Engineer: An arginine stands out on a helix of this site, about a turn from an aspartate and near a stretch of strand. The target is a MerR HTH family regulatory protein from Flavobacteriaceae, possibly a single domain of it.

The target sequence is: METKYRISIHDFCKNYQVDEVFVSHFIEAKIIQIKKEGGRNLITEHHFLKLEKMVRLHQDLGINLEGLEAISHLLNRVENMNEELQYLRNRLQLYE

The starting nanobody, numbered sequentially along its chain, is: EVQLVESGGGLVQAGGSLRLSCAASGSTFRSSYMRWYRQAPGKQRELVASILSIGATDYVDSVKGRFTISRDNAENTLYLQMNSLKPEDTAVYYCWDYRTGLFDGSYWGQGTQVTVSS

The predicted pose of the binder on its target:
Amino acid sequence: METKYRISIHDFCKNYQVDEVFVSHFIEAKIIQIKKEGGRNLITEHHFLKLEKMVRLHQDLGINLEGLEAISHLLNRVENMNEELQYLRNRLQLYE
Amino acid sequence: EVQLVESGGGLVQAGGSLRLSCAASGSTFRSSYMRWYRQAPGKQRELVASILSIGATDYVDSVKGRFTISRDNAENTLYLQMNSLKPEDTAVYYCWDYRTGLFDGSYWGQGTQVTVSS
């Protein structure tokens, strides 16, 4: 999977009608990583989808920023566990 | 529940054009990410083009400059404008839709046949 920093935070915020301060909370918590290029703050497709989920949870379900931060860390933990589980399953299939 | 229906395929001469459509129905959740894939006989399904909800696009090199992906969020419809078609573009074209929220989900259409004759 290619990790290109090509999606503008400005365009994201404009499209979802959120303040860039909202996004900064996730950057400060190291949930989202940015790259500054040509005066623009850019994110990857992976981080765009994560931010979109957070915005939808906030706007549609009313989950506050502290809740979103906790959810993001838990989802990251689940993702890592799923990757390890898949790795172990693949290793077992090689022996059977 | 999301259902995706492709249309606009058919038989066309090399150098011609087709416009594919994919209509999404059944769900109130907004699409995050949509793609067109294609599968030629005896080959694996391959990515053709993708578009994010914010309009950012990407293309496989073999179709750049010839194909244009677009979406109409109000009509819940994905498009693929295919120009300068080649026999190598012959395949079944599939719409793919990814949605994120409390639970993530992806959905496939049934496919539409595109045949490019020499």

How should I read the comparisons?

Analyst: All structures and binding effects here are computed rather than measured, so they may be mistaken. Each variant is compared with the parent, the best design up to that point.

Engineer: Could R to I at position 30, in the binder's CDR1, weaken the interaction?

Analyst: Unlikely; predicted binding stays similar. R30 forms a salt bridge with target D60 but sits near the like charge of target R56. Isoleucine gives up both attraction and repulsion, which may cancel, and keeps the backbone hydrogen bond to R56. Binder L102 also gains contact with target L57 and L61. The parent stays.

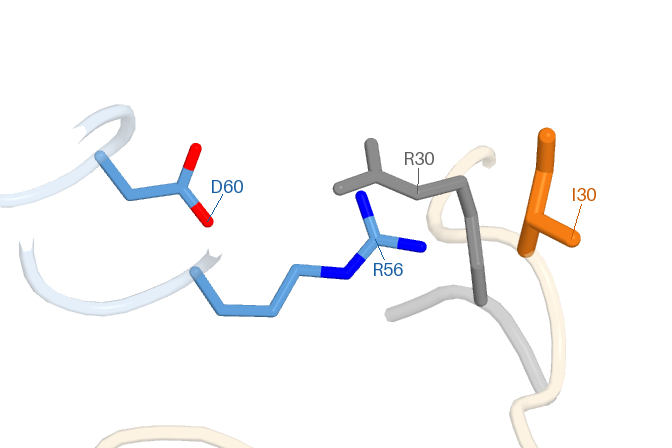
R to I at position 30 near target R56 and D60, with the old side chain gray, the new one orange and target residues blue. Dashes in these pictures mark polar contacts in a single prediction; the description keeps to bonds found in a majority of the models.

Engineer: Is the variant with Y to I at position 33, also in CDR1, a stronger binder than the parent?

Analyst: Yes, it is predicted to be stronger, and becomes the parent. Tyrosine hydrogen-bonds to target E45 and rests against E45 and L49. Isoleucine loses the bond but still meets both residues, while the backbone of binder S31 gains a bond to target R56. A compact hydrophobic side chain probably fits beside L49 better than the ring.

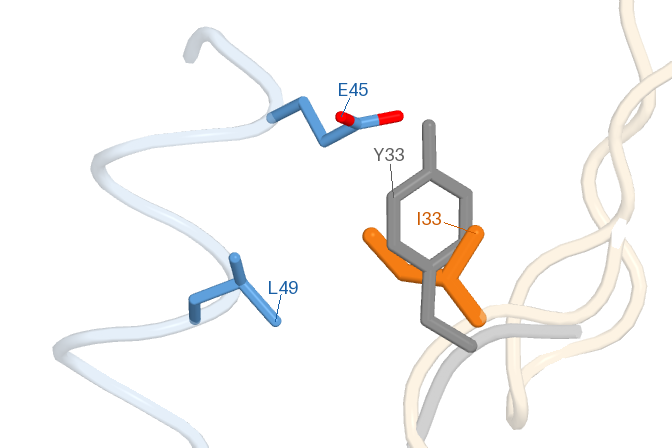
Y to I at position 33, beside target E45 and L49.

Engineer: What's R to N at position 30 likely to do to binding?

Analyst: Likely nothing, by the prediction. Asparagine only grazes target R56, without arginine's backbone bond, charge repulsion or salt bridge to D60. Binder S31 and S32 also lose their bonds to R56, and I54 leaves target Y16. The contacts don't explain why this costs so little, but arginine again seems dispensable. The parent keeps R30.

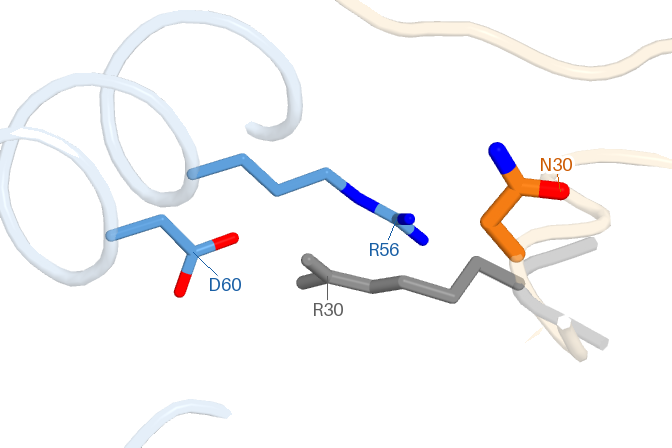
R to N at position 30, with target R56 and D60.

Engineer: Does the variant with S to R at position 50, in CDR2, lose affinity?

Analyst: Yes, predicted affinity falls, so serine stays. S50 has no consistent contact in this parent, whereas arginine lies against target Y5, adds a backbone hydrogen bond with it and forms a salt bridge with E45. However, binder S31 and S32 lose their bonds to target R56. The long side chain may be accommodated at the expense of CDR1's fit.

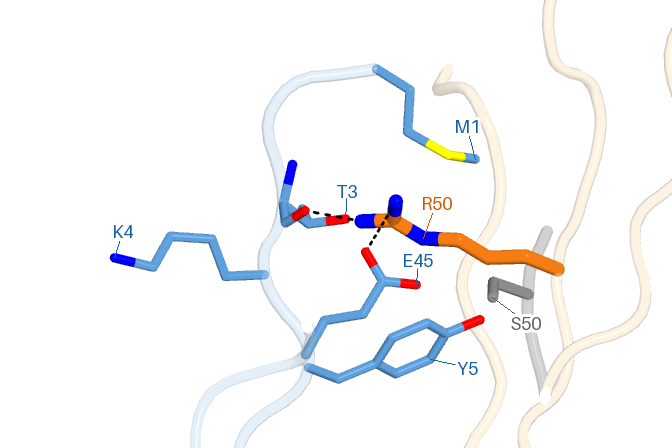
S to R at position 50, with target T3, K4, Y5 and E45.

Engineer: How do I to P at position 54 and D to A at position 58, together in CDR2, alter recognition?

Analyst: Predicted recognition worsens greatly, and neither is kept. I54 nestles against target N15, Y16 and F48, while proline makes no lasting contact. D58 only brushes target K4, and alanine settles against Y5. The whole binder shifts, and its R30 and S32 lose their bonds to target R56. Losing a hydrophobic anchor could explain this, but the pair doesn't separate the mutations.

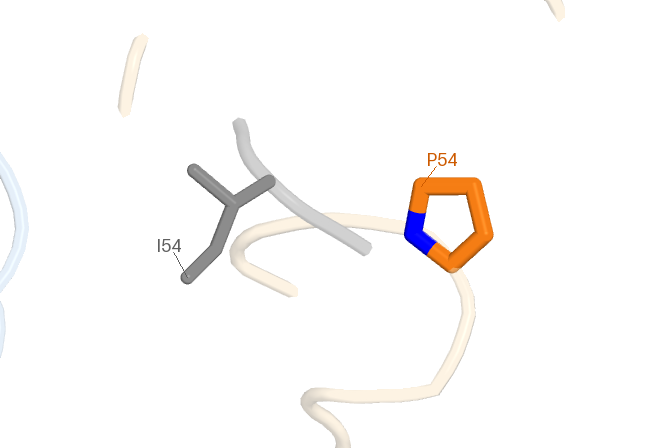
I to P at position 54, with the old binder laid onto the new pose and no target residue near enough to draw.

Engineer: Could S to L at position 53, in CDR2, weaken the interaction?

Analyst: Unlikely; it should stay similar in the model. Serine hydrogen-bonds to target Y16 and E52, whereas leucine simply leans on Y16. Binder R30, S31 and S32 also lose their bonds to target R56. Nonpolar contact with the ring may offset these losses. The parent retains serine.

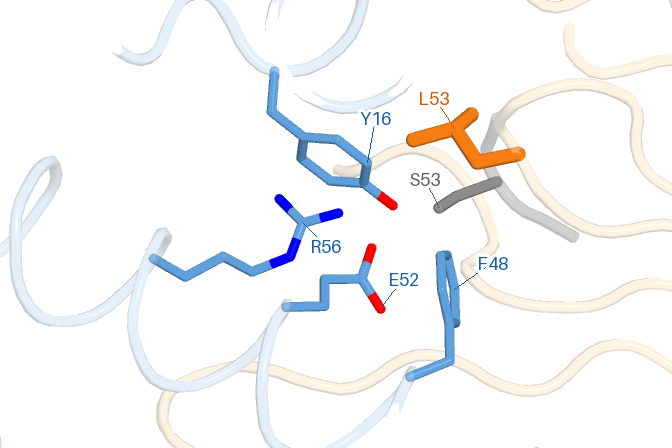
S to L at position 53, among target Y16, F48, E52 and R56.

Engineer: Is the variant with D to H at position 58 a stronger binder than the parent?

Analyst: Yes, stronger as predicted, and it is the new parent. Aspartate hardly reaches target K4, but histidine lies against T3 and Y5, at the strand side of the site. Its ring probably covers that surface better than a short, charged side chain. The gain comes despite binder S31 losing its bond to target R56 and I54 losing contact with Y16.

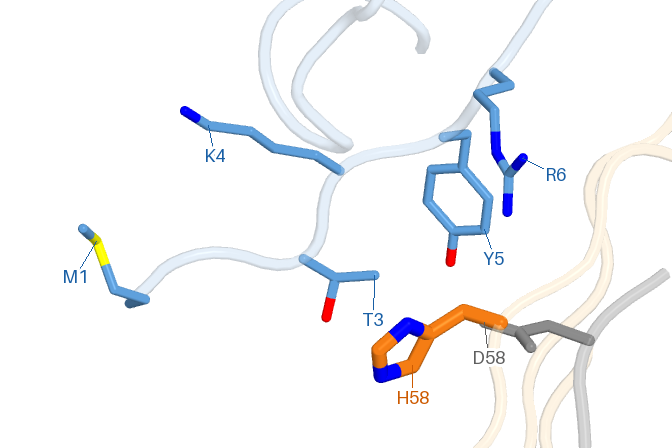
D to H at position 58, with target T3, K4, Y5 and R6.

Engineer: What's D to E at position 104, in CDR3, likely to do to binding?

Analyst: Likely diminish it, the prediction says, so aspartate remains. Both acids form a salt bridge with target K53. With glutamate, though, binder S53 loses its bond to target E52, and T100 comes away from L49 and E52. The extra methylene may preserve the charge pair only by disturbing the surrounding fit.

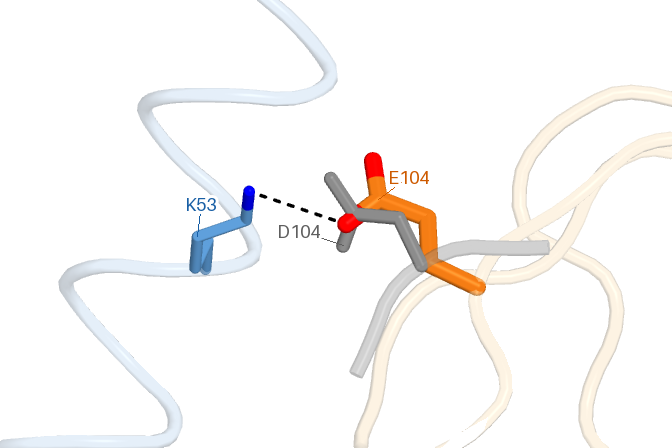
D to E at position 104, next to target K53.

Engineer: Does the variant with F to Y at position 29, in CDR1, lose affinity?

Analyst: No, predicted affinity is preserved. Phenylalanine has no regular contact with the target, and tyrosine only skims R56, its hydroxyl finding no partner there. Binder T100 loses contact with target L49. The parent is unchanged.

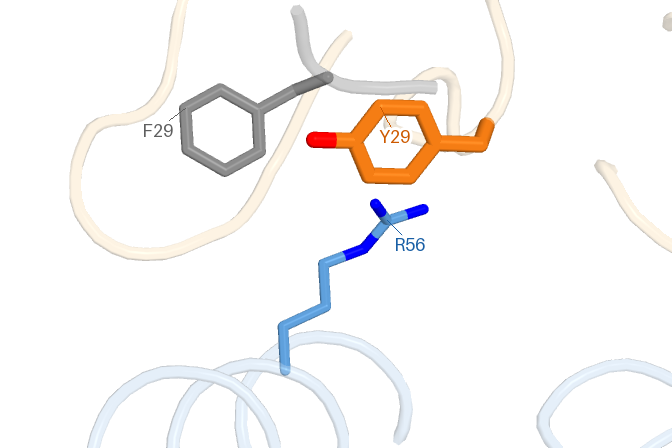
F to Y at position 29 near target R56, with the old binder laid onto the new pose.

Engineer: How does F to Y at position 29 combined with I to L at position 33 alter recognition?

Analyst: Predicted recognition improves, and both enter the parent. Unlike phenylalanine, Y29 now rests on target R56 and hydrogen-bonds to D60. Leucine meets target E45 and L49 as isoleucine does, while binder T100 loses its contact with E52 and its side-chain bond to K53. Since tyrosine alone makes no difference, leucine's shape may matter, but it is not tested alone and the two could cooperate.

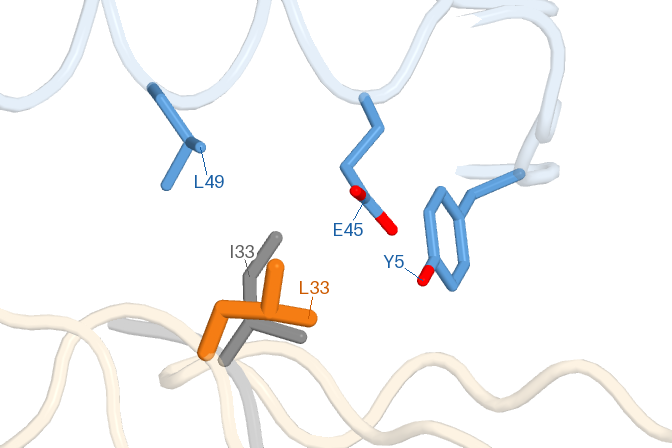
I to L at position 33, with target Y5, E45 and L49.

Engineer: Could I to P at position 54, on its own, weaken the interaction?

Analyst: Yes, it is expected to weaken it, and isoleucine stays. In this parent I54 sits among target I7, F12 and F48; proline reaches only F48. Binder S32 and T100 lose bonds to target R56, and S50 loses one to Y5, although T100 regains its bond to K53. Proline is probably too short for this hydrophobic patch, and may also constrain the loop.

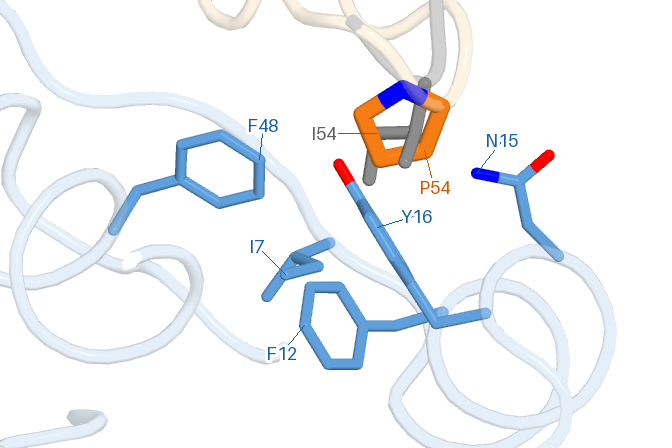
I to P at position 54, among target I7, F12, Y16 and F48.

Engineer: Is the variant with Y to R at position 29 a stronger binder than the parent?

Analyst: No, the two are predicted to be equivalent. Arginine trades tyrosine's contacts with target R56 and D60 for a like charge near R56, and binder S32 loses its bond there. In possible compensation, binder R30 escapes its own repulsion and bonds to target N15, while T100 meets E52 and L102 meets L57. Tyrosine stays, though it appears replaceable.

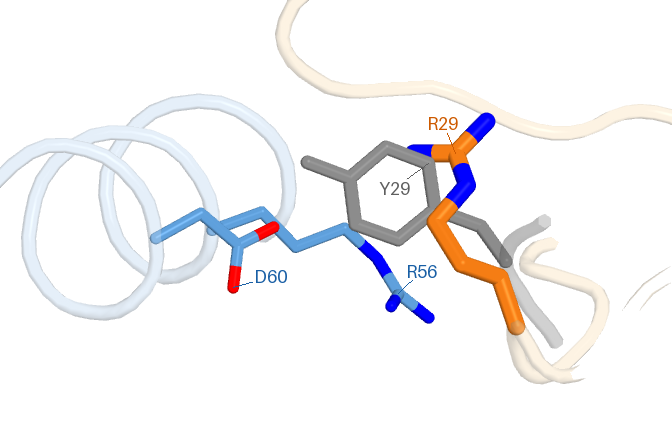
Y to R at position 29, near target R56 and D60.

Engineer: What's L to T at position 33 likely to do to binding?

Analyst: Likely diminish it, according to the model. Threonine still touches target E45 but loses L49, with no other contact changing. Being shorter and more polar, it presumably leaves uncovered the hydrophobic surface that tyrosine, isoleucine and leucine all reach. The parent keeps leucine.

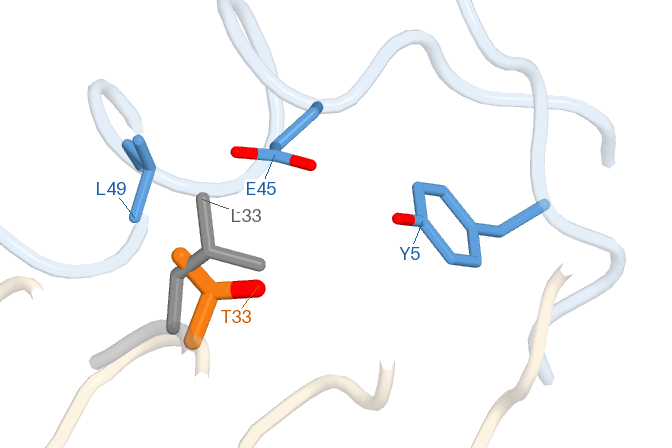
L to T at position 33, with target Y5, E45 and L49.

Engineer: Does the variant with T to Q at position 100, in CDR3, lose affinity?

Analyst: No, computed affinity holds. Threonine rests on target K53 and bonds to R56 through its backbone. Glutamine loses that bond but contacts both K53 and L49, and hydrogen-bonds to E52 and the L49 backbone. Binder S32 and S53 lose their bonds to target R56 and E52, respectively, so this looks like an even exchange. Threonine is retained.

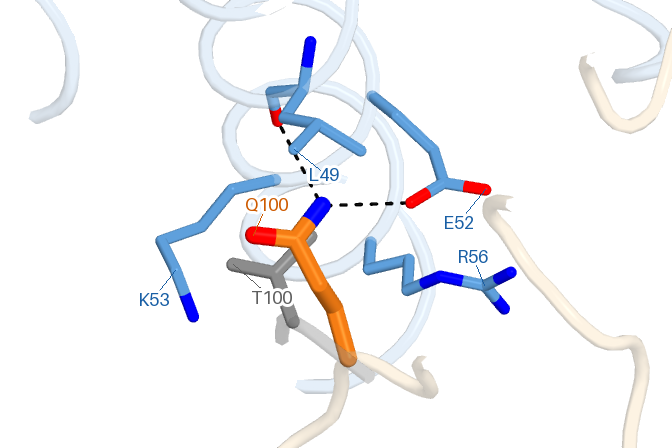
T to Q at position 100, with target L49, E52, K53 and R56.

Engineer: How do S to W at position 50 and T to Y at position 100 together alter recognition?

Analyst: Predicted recognition worsens sharply, and both are dropped. In the parent, S50 hydrogen-bonds to target Y5, and T100 contacts K53 and R56. The variant has no reliable placement on the target, so its contacts can't be read. Large rings replacing small side chains may crowd the interface, but neither mutation can be singled out.

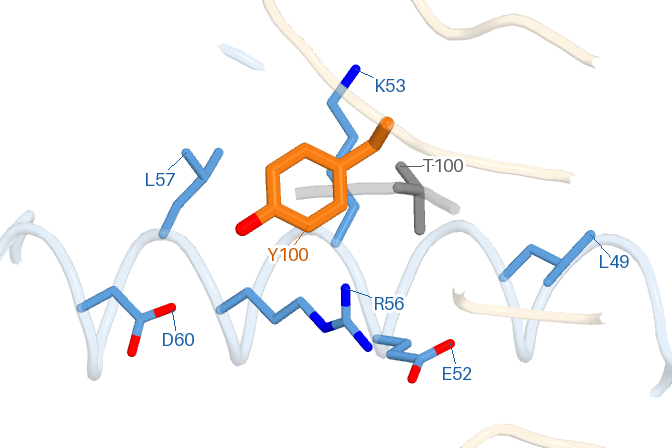
T to Y at position 100, with target L49, E52, K53 and R56.

Engineer: Could Y to F at position 29, with L to I at position 52 in CDR2, weaken the interaction?

Analyst: Unlikely; the prediction stays similar, and the parent stands. Phenylalanine loses tyrosine's bond to target D60 and only grazes R56. Isoleucine covers target Y5 and F48 just as leucine does. Binder R30 regains its salt bridge with D60 and T100 its bond to target K53, perhaps making up for the missing hydroxyl.

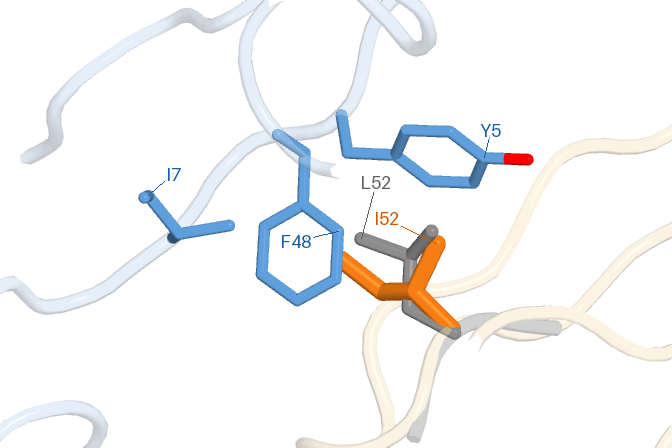
L to I at position 52, with target Y5, I7 and F48.

Engineer: Which design comes out best overall?

Analyst: The one carrying F to Y at position 29, Y to L at position 33 and D to H at position 58. It is predicted to bind far better than the start, with a confidently modelled interface.

Its sequence is: EVQLVESGGGLVQAGGSLRLSCAASGSTYRSSLMRWYRQAPGKQRELVASILSIGATHYVDSVKGRFTISRDNAENTLYLQMNSLKPEDTAVYYCWDYRTGLFDGSYWGQGTQVTVSS

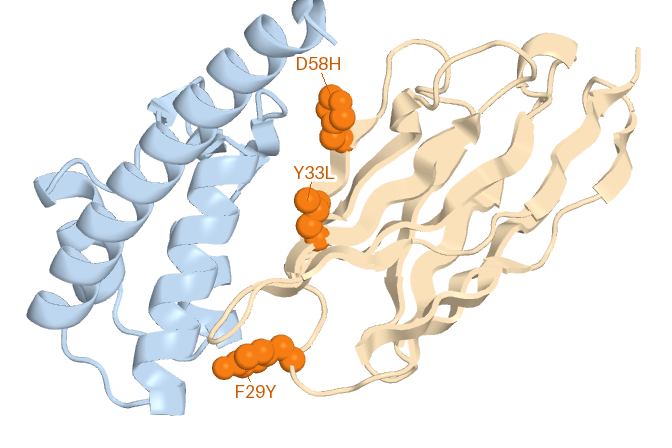
The whole final complex, with the target pale blue, the binder pale orange and side chains that differ from the start as orange spheres.

Engineer: What does this target want from a binder?

Analyst: The predictions favor well-fitted packing. Binder position 33 suits a medium hydrophobic side chain that reaches target L49, and position 54 suits isoleucine against I7, F12 and F48. Leucine or isoleucine at 52 covers target Y5 and F48, and histidine at 58 extends the contact to T3.

Around that core, they favor aspartate at binder position 104 facing target K53, and a small serine at 50. The modelled interface also has binder S32 bonded to target E52 and R56, R35 paired with E45, and Y98 against L49, though none of these is varied. Binder positions 29, 30, 53 and 100 tolerate some exchange.

They argue against proline at 54, threonine at 33, glutamate at 104, arginine at 50, and large aromatics at 50 and 100 together. An added salt bridge or hydrogen bond is no guarantee of better predicted binding when neighboring contacts give way.